The target was a nuclear transport factor 2 family protein from Alkalihalobacillus.

Target sequence: MKTEKKIEVLITELENKLLLPQIRKSKKALDKLIADEFEEFGSSGVRLSKADILKGLVEEQPSELIMTHSNVVKLSDDVILITYTLTRKESESRSLRSSIWKQSRGAWQLFFHQGTKAKGISET

Starting nanobody, numbered sequentially along its chain: EVQLVESGGGLVQAGGSLRLSCAASGFTGSINSGTWYRQAPGKEREWVAAILIFDDTNYADSVKGRFTISRDNSKNTVYLQMNSLKPEDTAVYYCNVFVRLSKREYALYWGQGTQVTVSS

The predicted pose of the binder on its target:
């Protein structure tokens, strides 16, 4: 429990860190947090590499974000899956998100991210 | 509903000090991380300082050594202690917090800002 609780907290914090504007604009910070073999399937249907992320494909607008139904699953000692729903409060747009974090030489890096636009979720 | 209230801004002479507070309310959870930004008239909003869940702190080069970010999770409040203030620190200061609302629910909120004016 304590070890899994620490991993849950750590991975959630790393995921949230990637949502912070100062991190998203920092090539150095992104290079440290993202694995070289990283791949993303974006919610808009585009495939992105680490190089694409480092080129500054970053949203400019401040947003109030809500992460719900977050779940952290230990796949191995060095591989963690986190899944969640992300809601942008201003537009009320929702997406389902998954990330795989891998540990190498004591450092956790984002290995994979997928966003999927949520259809049929916008109920009043 | 979660609300952020920044306070502690005002008019101060160069060399003086101010302490900003960002109090989060309307939830039973805790702050995971807090960040201060500032925006001077006609300029883009810039990052100032951040404190993460394990009290790891980071500062922009322009404020390093003069500003200290801290928090008190018993009060769900993030602080920015600003010392040796300069006229170029004049700006509206915004708090941004990432809060844990429940076991599996997190949210990122922005405050409405507090004005800091440093006179020469």
């Amino acid at each position: 429990m304590k070890t899994e609780k620490k991993i849950e907290v750590l991975i959630t914090e790393l995921e949230n860190k990637l949502l912070l504007p100062q991190i998203r604009k920092s090539k150095k910070a992104l290079d440290k947090l993202i694995a070289d073999e990283f791949e993303e399937f974006g919610s808009s249907g585009v495939r992105l590499s680490k190089a694409d992320i480092l080129k500054g494909l970053v949203e400019e607008q401040p947003s109030e974000l809500i992460m719900t139904h977050s779940n952290v699953v230990k796949l191995s000692d060095d591989v963690i899956l986190i899944t969640y729903t992300l809601t942008r409060k201003e537009s009320e747009s929702r997406s389902l998100r998954s990330s795989i974090w891998k540990q190498s030489r004591g450092a956790w890096q984002l290995f994979f991210h997928q966003g999927t636009k949520a259809k049929g979720i916008s109920e009043t | 509903e979660v609300q952020l209230v920044e306070s502690g801004g005002g008019l101060v002479q160069a060399g003086g000090s101010l302490r900003l507070s960002c109090a989060a309310s309307g939830f039973t959870g805790s702050i995971n991380s807090g960040t201060w930004y500032r925006q001077a008239p006609g300029k883009e909003r810039e990052w100032v300082a951040a404190i993460l869940i394990f009290d790891d702190t980071n500062y922009a080069d322009s404020v390093k050594g003069r500003f200290t970010i801290s928090r008190d999770n018993s009060k769900n409040t993030v602080y920015l202690q600003m010392n040796s203030l300069k006229p170029e620190d004049t700006a509206v200061y915004y708090c941004n917090v990432f809060v844990r609302l429940s076991k599996r629910e997190y949210a990122l909120y922005w405050g409405q800002g507090t004005q800091v004016t440093v006179s020469s």

All structures and binding outcomes described here were computed, and none was measured experimentally.

The first mutant combined I53→E in the binder's CDR2 with F98→V and R100→E in CDR3. I53 had rested against target V9 and E13, F98 against target N16, and R100 near the like charge of target K5. Under this variant, interaction was predicted to be strongly disfavoured, and no reliable binding arrangement emerged. Repulsion between the new E53 and target E13 was one possible cause, although the edits could not be separated.

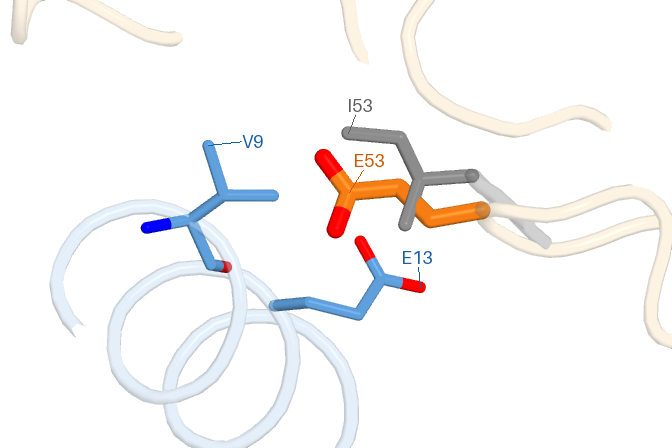
I53→E is overlaid on the earlier pose beside target V9 and E13, with the old side chain gray, the new one orange and target residues blue. Here and below, any dashes link polar atoms that lie close in one sampled model; the text counts only contacts that most of the models share.

The CDR3 edits A107→G, L108→F and Y109→G replaced residues that touched target I66, L65 and E64, respectively; L108 also shared a backbone hydrogen bond with L65. With these edits, binding was likely to be much poorer. The complex was uncertain, and the two glycines may have removed packing while loosening a segment paired with the target's backbone.

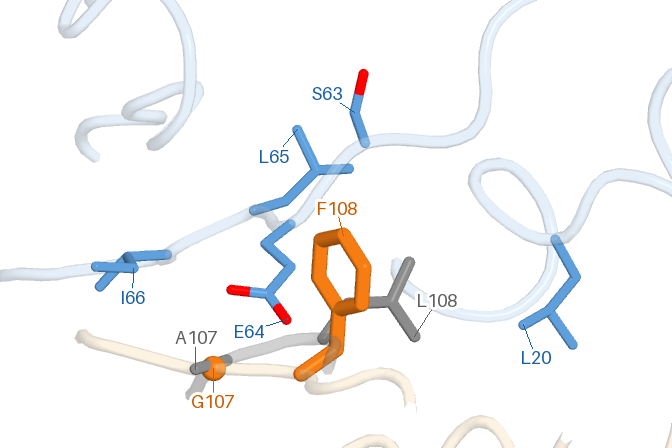
L108→F and A107→G are overlaid on the earlier pose near target L20, E64, L65 and I66.

Y106→Q altered a CDR3 tyrosine that lay against target T12 and M67 and hydrogen-bonded to M67, backbone to backbone. This mutant was predicted to bind far more weakly than the best design so far. It could not be placed reliably, perhaps because a flexible amide replaced the ring's broad packing surface.

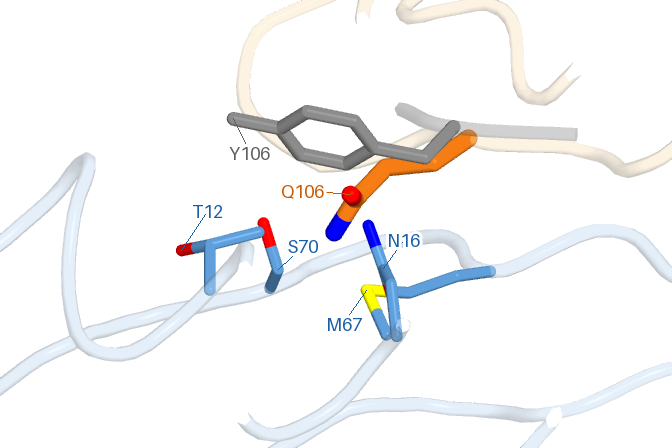
Y106→Q is overlaid on the earlier pose among target T12, N16, M67 and S70.

Another mutant joined S33→Y in CDR1 to Y106→W and A107→Q. S33 had grazed target E13, while Y106 covered target T12 and M67 and A107 met target I66. Interaction was predicted to be strongly disfavoured, with no dependable pose. All three side chains grew, so crowding was plausible, but no single edit could be blamed.

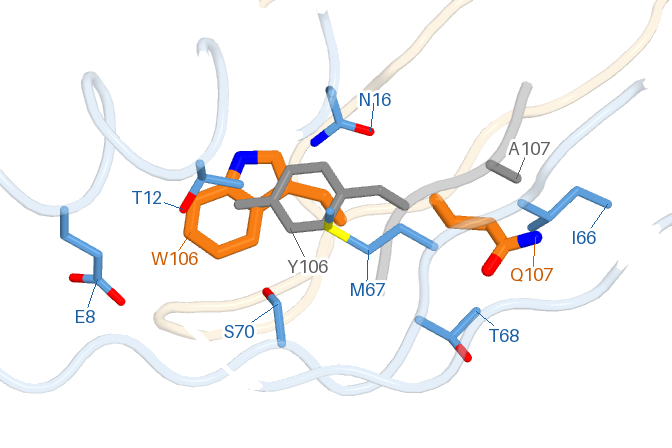
Y106→W and A107→Q appear with target residues including T12, I66 and M67.

Y106→N put a short amide in place of the ring that contacted target T12 and M67. Binding was expected to be much poorer. The new contacts were unresolved, but asparagine was probably too small and polar to cover that surface.

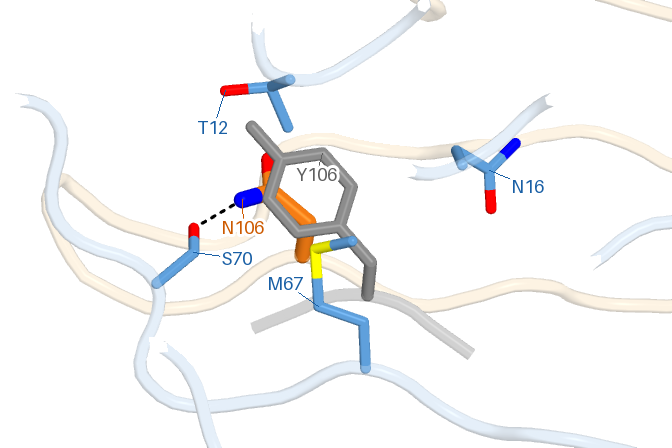
Y106→N appears beside target T12, N16, M67 and S70.

Y106→M presented a flexible, nonpolar side chain to the same target pair, T12 and M67. Predicted binding was weaker than for the best design so far, although the loss was smaller than with either amide. No trustworthy pose resulted, yet methionine may have preserved some of the ring's hydrophobic packing.

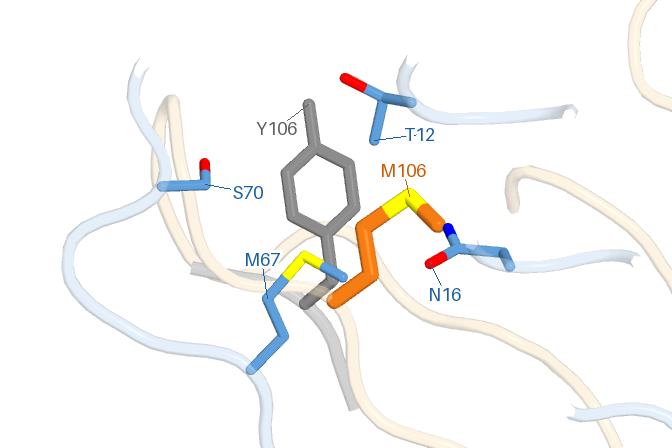
Y106→M is superimposed on the earlier pose with target T12, N16, M67 and S70.

Y106→G removed the side chain facing target T12 and M67 altogether. Under this variant, modelled interaction was strongly disfavoured and the binder's placement uncertain. Glycine could in principle still form the backbone hydrogen bond, which suggested that this bond needed support from a side chain.

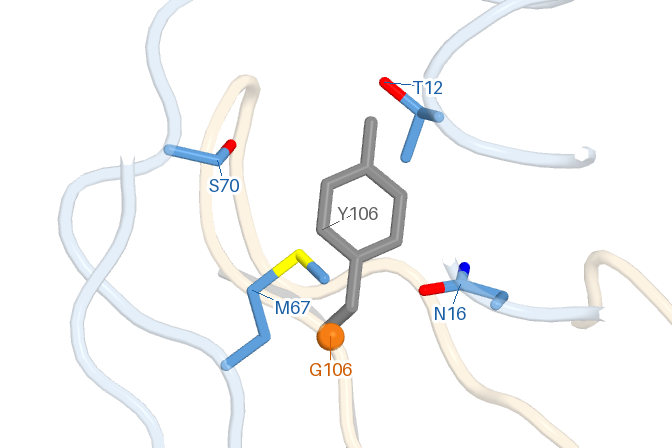
Y106→G is superimposed on the earlier pose with target T12, N16, M67 and S70.

A107→I enlarged the small CDR3 residue lying against target I66. With this edit, binding was likely to be poorer. No reliable complex was obtained; the branched side chain may have been hard to accommodate so close to the paired backbones.

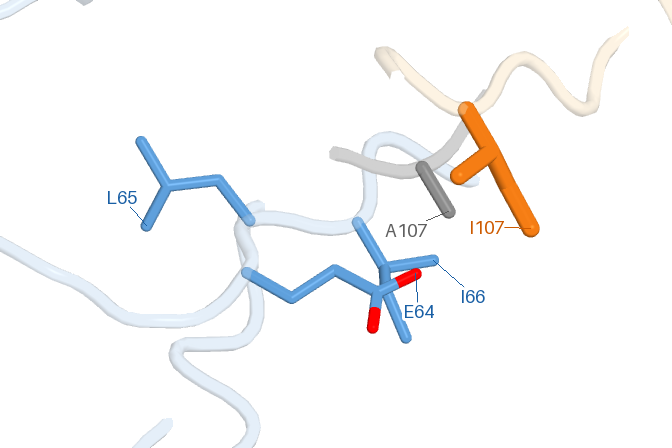
A107→I is shown with target E64, L65 and I66.

F54→K exchanged the CDR2 ring resting on target V9 for a charged side chain. This mutant was predicted to bind more weakly than the best design so far, still the starting nanobody. Its contacts were undetermined, but lysine was presumably a poorer partner for a nonpolar valine.

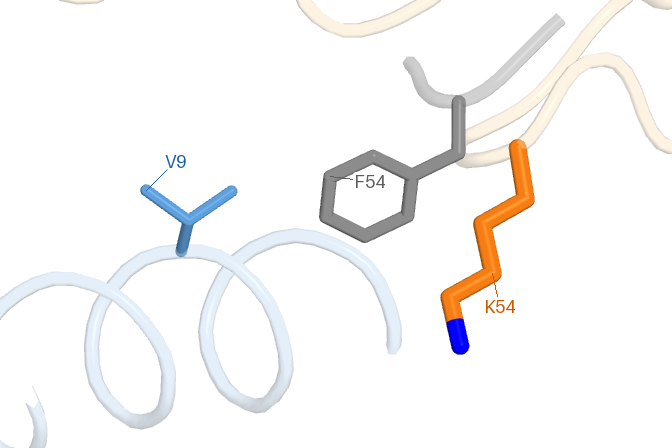
F54→K is shown beside target V9.

L52→D changed a CDR2 leucine that only brushed target E13, K17 and L20. Interaction was predicted to be strongly favoured, and the edit was carried forward. D52 kept just a glancing contact with target E13, so direct contacts did not explain the gain. Removing a poorly buried hydrophobic group, or a longer-range attraction to target K17, may have helped.

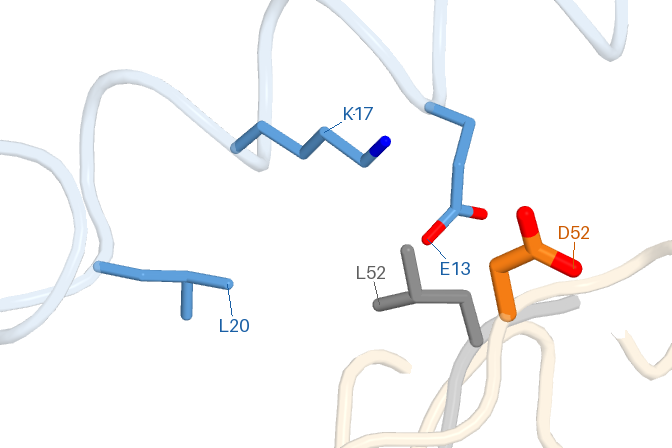
L52→D is shown with target E13, K17 and L20.

On this new background, A107→P replaced the alanine touching target I66. Binding was expected to be much poorer, and the mutant had no dependable pose. Proline restricts the backbone and lacks an amide hydrogen, so it may have distorted the pairing made by neighbouring binder residues Y106 and L108.

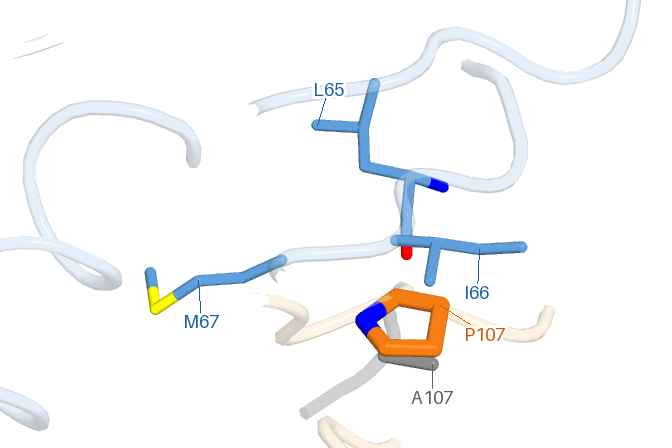
A107→P is overlaid on the earlier pose beside target L65, I66 and M67.

L108→V shortened a CDR3 residue that contacted target L20 and L65 and hydrogen-bonded to the L65 backbone. This mutant was predicted to bind about as strongly as the best design so far and was not retained. V108 kept both interactions with L65 but lost the packing against L20. Elsewhere, binder N32 gained a hydrogen bond and F98 a contact with target E13, and binder E44 formed a salt bridge with target K25. These gains may have offset a small loss.

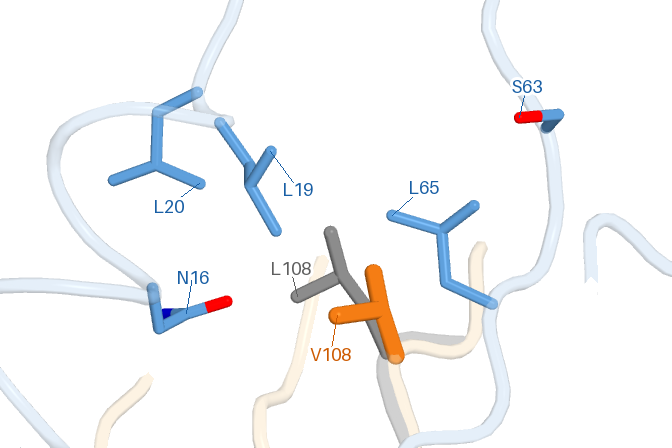
L108→V appears with target N16, L19, L20, S63 and L65.

I53→E, R104→K and L108→Y were then combined. I53 had touched target V9 and E13, and L108 target L20 and L65. R104, in CDR3, had paired with the backbone of target H69 and S70, leaned on H69 and hydrogen-bonded to target N71. Interaction was predicted to be strongly disfavoured, and the geometry was unresolved. Glutamate near target E13 was again a suspect, but neither mutant containing it isolated its effect.

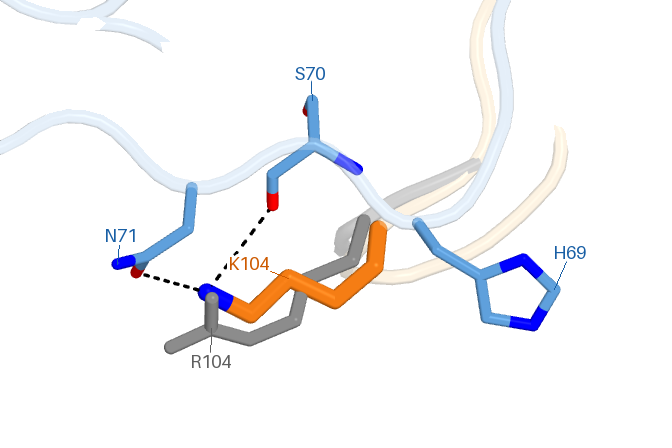
R104→K appears with target H69, S70 and N71.

F98→H placed a smaller, more polar ring where the CDR3 phenylalanine now met target T12 and N16. With this edit, binding was likely to be much poorer. No credible pose remained, possibly because histidine could not reproduce the nonpolar packing against the target helix.

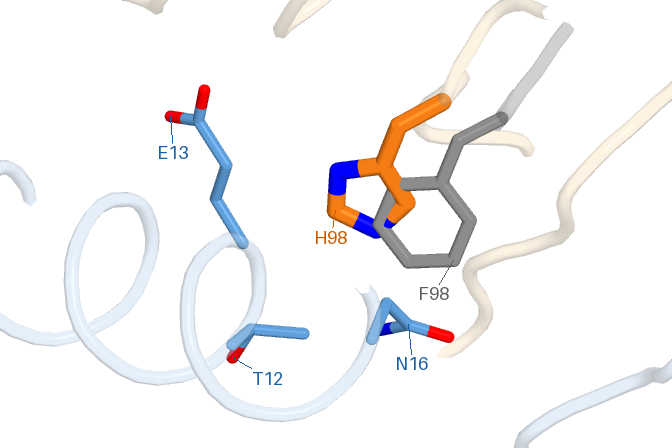
F98→H is shown beside target T12, E13 and N16.

F98→Y added a hydroxyl to that same ring against target T12 and N16. Predicted binding was far weaker than for the best design so far, again without a reliable placement. Together with the histidine result, this suggested a snug site intolerant of polar ring groups.

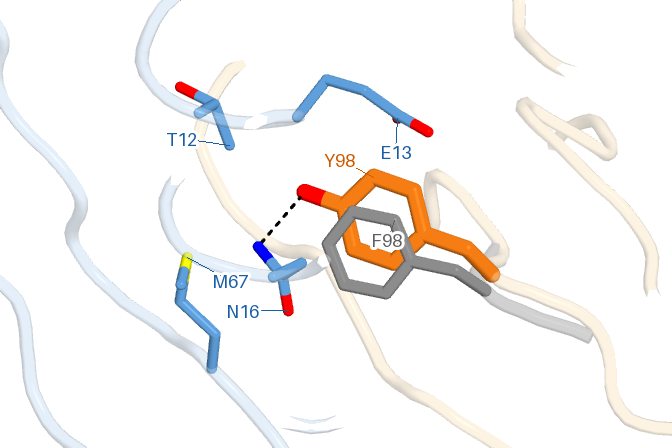
F98→Y is shown beside target T12, E13, N16 and M67.

I53→V trimmed one carbon from the CDR2 side chain touching target V9 and E13. Under this variant, modelled interaction was favoured, and the edit was kept alongside L52→D. V53 touched the same residues, so the contacts offered no clear explanation, although the smaller branched group may have fitted more easily.

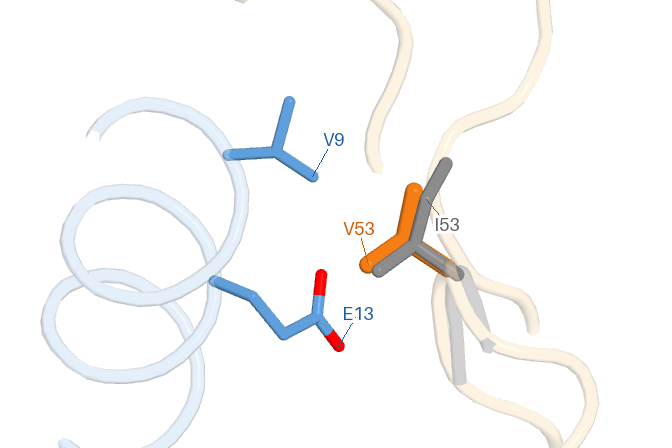
I53→V is shown with target V9 and E13.

D56→S and N58→E in CDR2 were made together with V99→L in CDR3; none of the original residues had a persistent target contact. Binding was expected to be better, and all three edits were carried forward. The replacements also lacked persistent contacts. However, binder Y109 gained packing against target K89 and W110 a backbone hydrogen bond to target E64, while binder R104 and L108 lost packing against target S70 and L20, respectively. The benefit was probably indirect and could not be assigned to one edit.

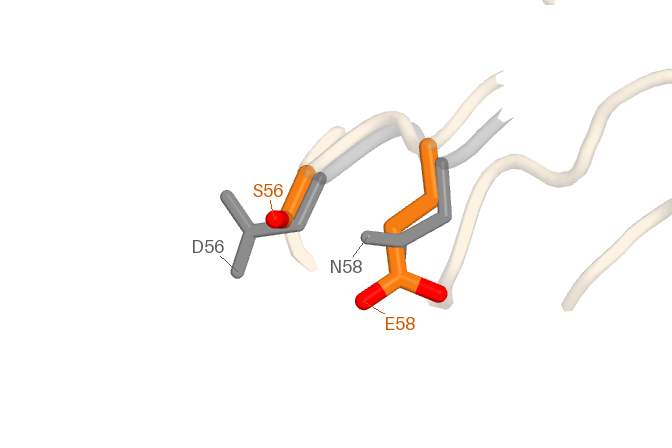
D56→S and N58→E are shown with no target residue near enough to be drawn.

The best design overall carried L52→D, I53→V, D56→S, N58→E and V99→L. Its interface was modelled with confidence, and it was predicted to bind far better than the starting nanobody.

Final sequence: EVQLVESGGGLVQAGGSLRLSCAASGFTGSINSGTWYRQAPGKEREWVAAIDVFDSTEYADSVKGRFTISRDNSKNTVYLQMNSLKPEDTAVYYCNVFLRLSKREYALYWGQGTQVTVSS

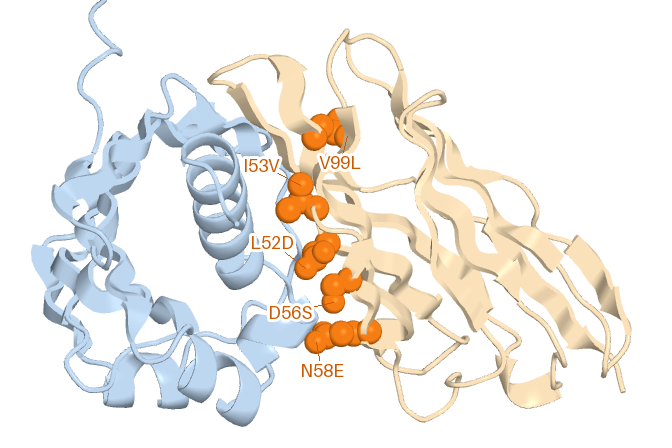
The whole final complex is shown with the target pale blue, the binder pale orange and the side chains that differ from the start as orange spheres.

The predictions favoured a binder whose CDR3 paired with the target backbone, through R104 at target H69 and S70, Y106 at target M67, and L108 at target L65. Along this stretch they preferred tyrosine at 106 and a small alanine at 107, and accepted leucine or valine at 108. Against the target helix spanning V9 to N16, they favoured nonpolar binder residues: phenylalanine at 54 and 98 and a compact valine at 53, with aspartate preferred to leucine at the peripheral position 52. Framework residues Y37, W47 and W110 covered the target's P21 and Q22 region, and binder R100 formed a salt bridge with target E8 in the final model, although none was tested alone. The changes to avoid, on these predictions, were removing the ring at binder position 106, placing isoleucine or proline at 107, adding polarity to the ring at 98, and putting lysine at 54.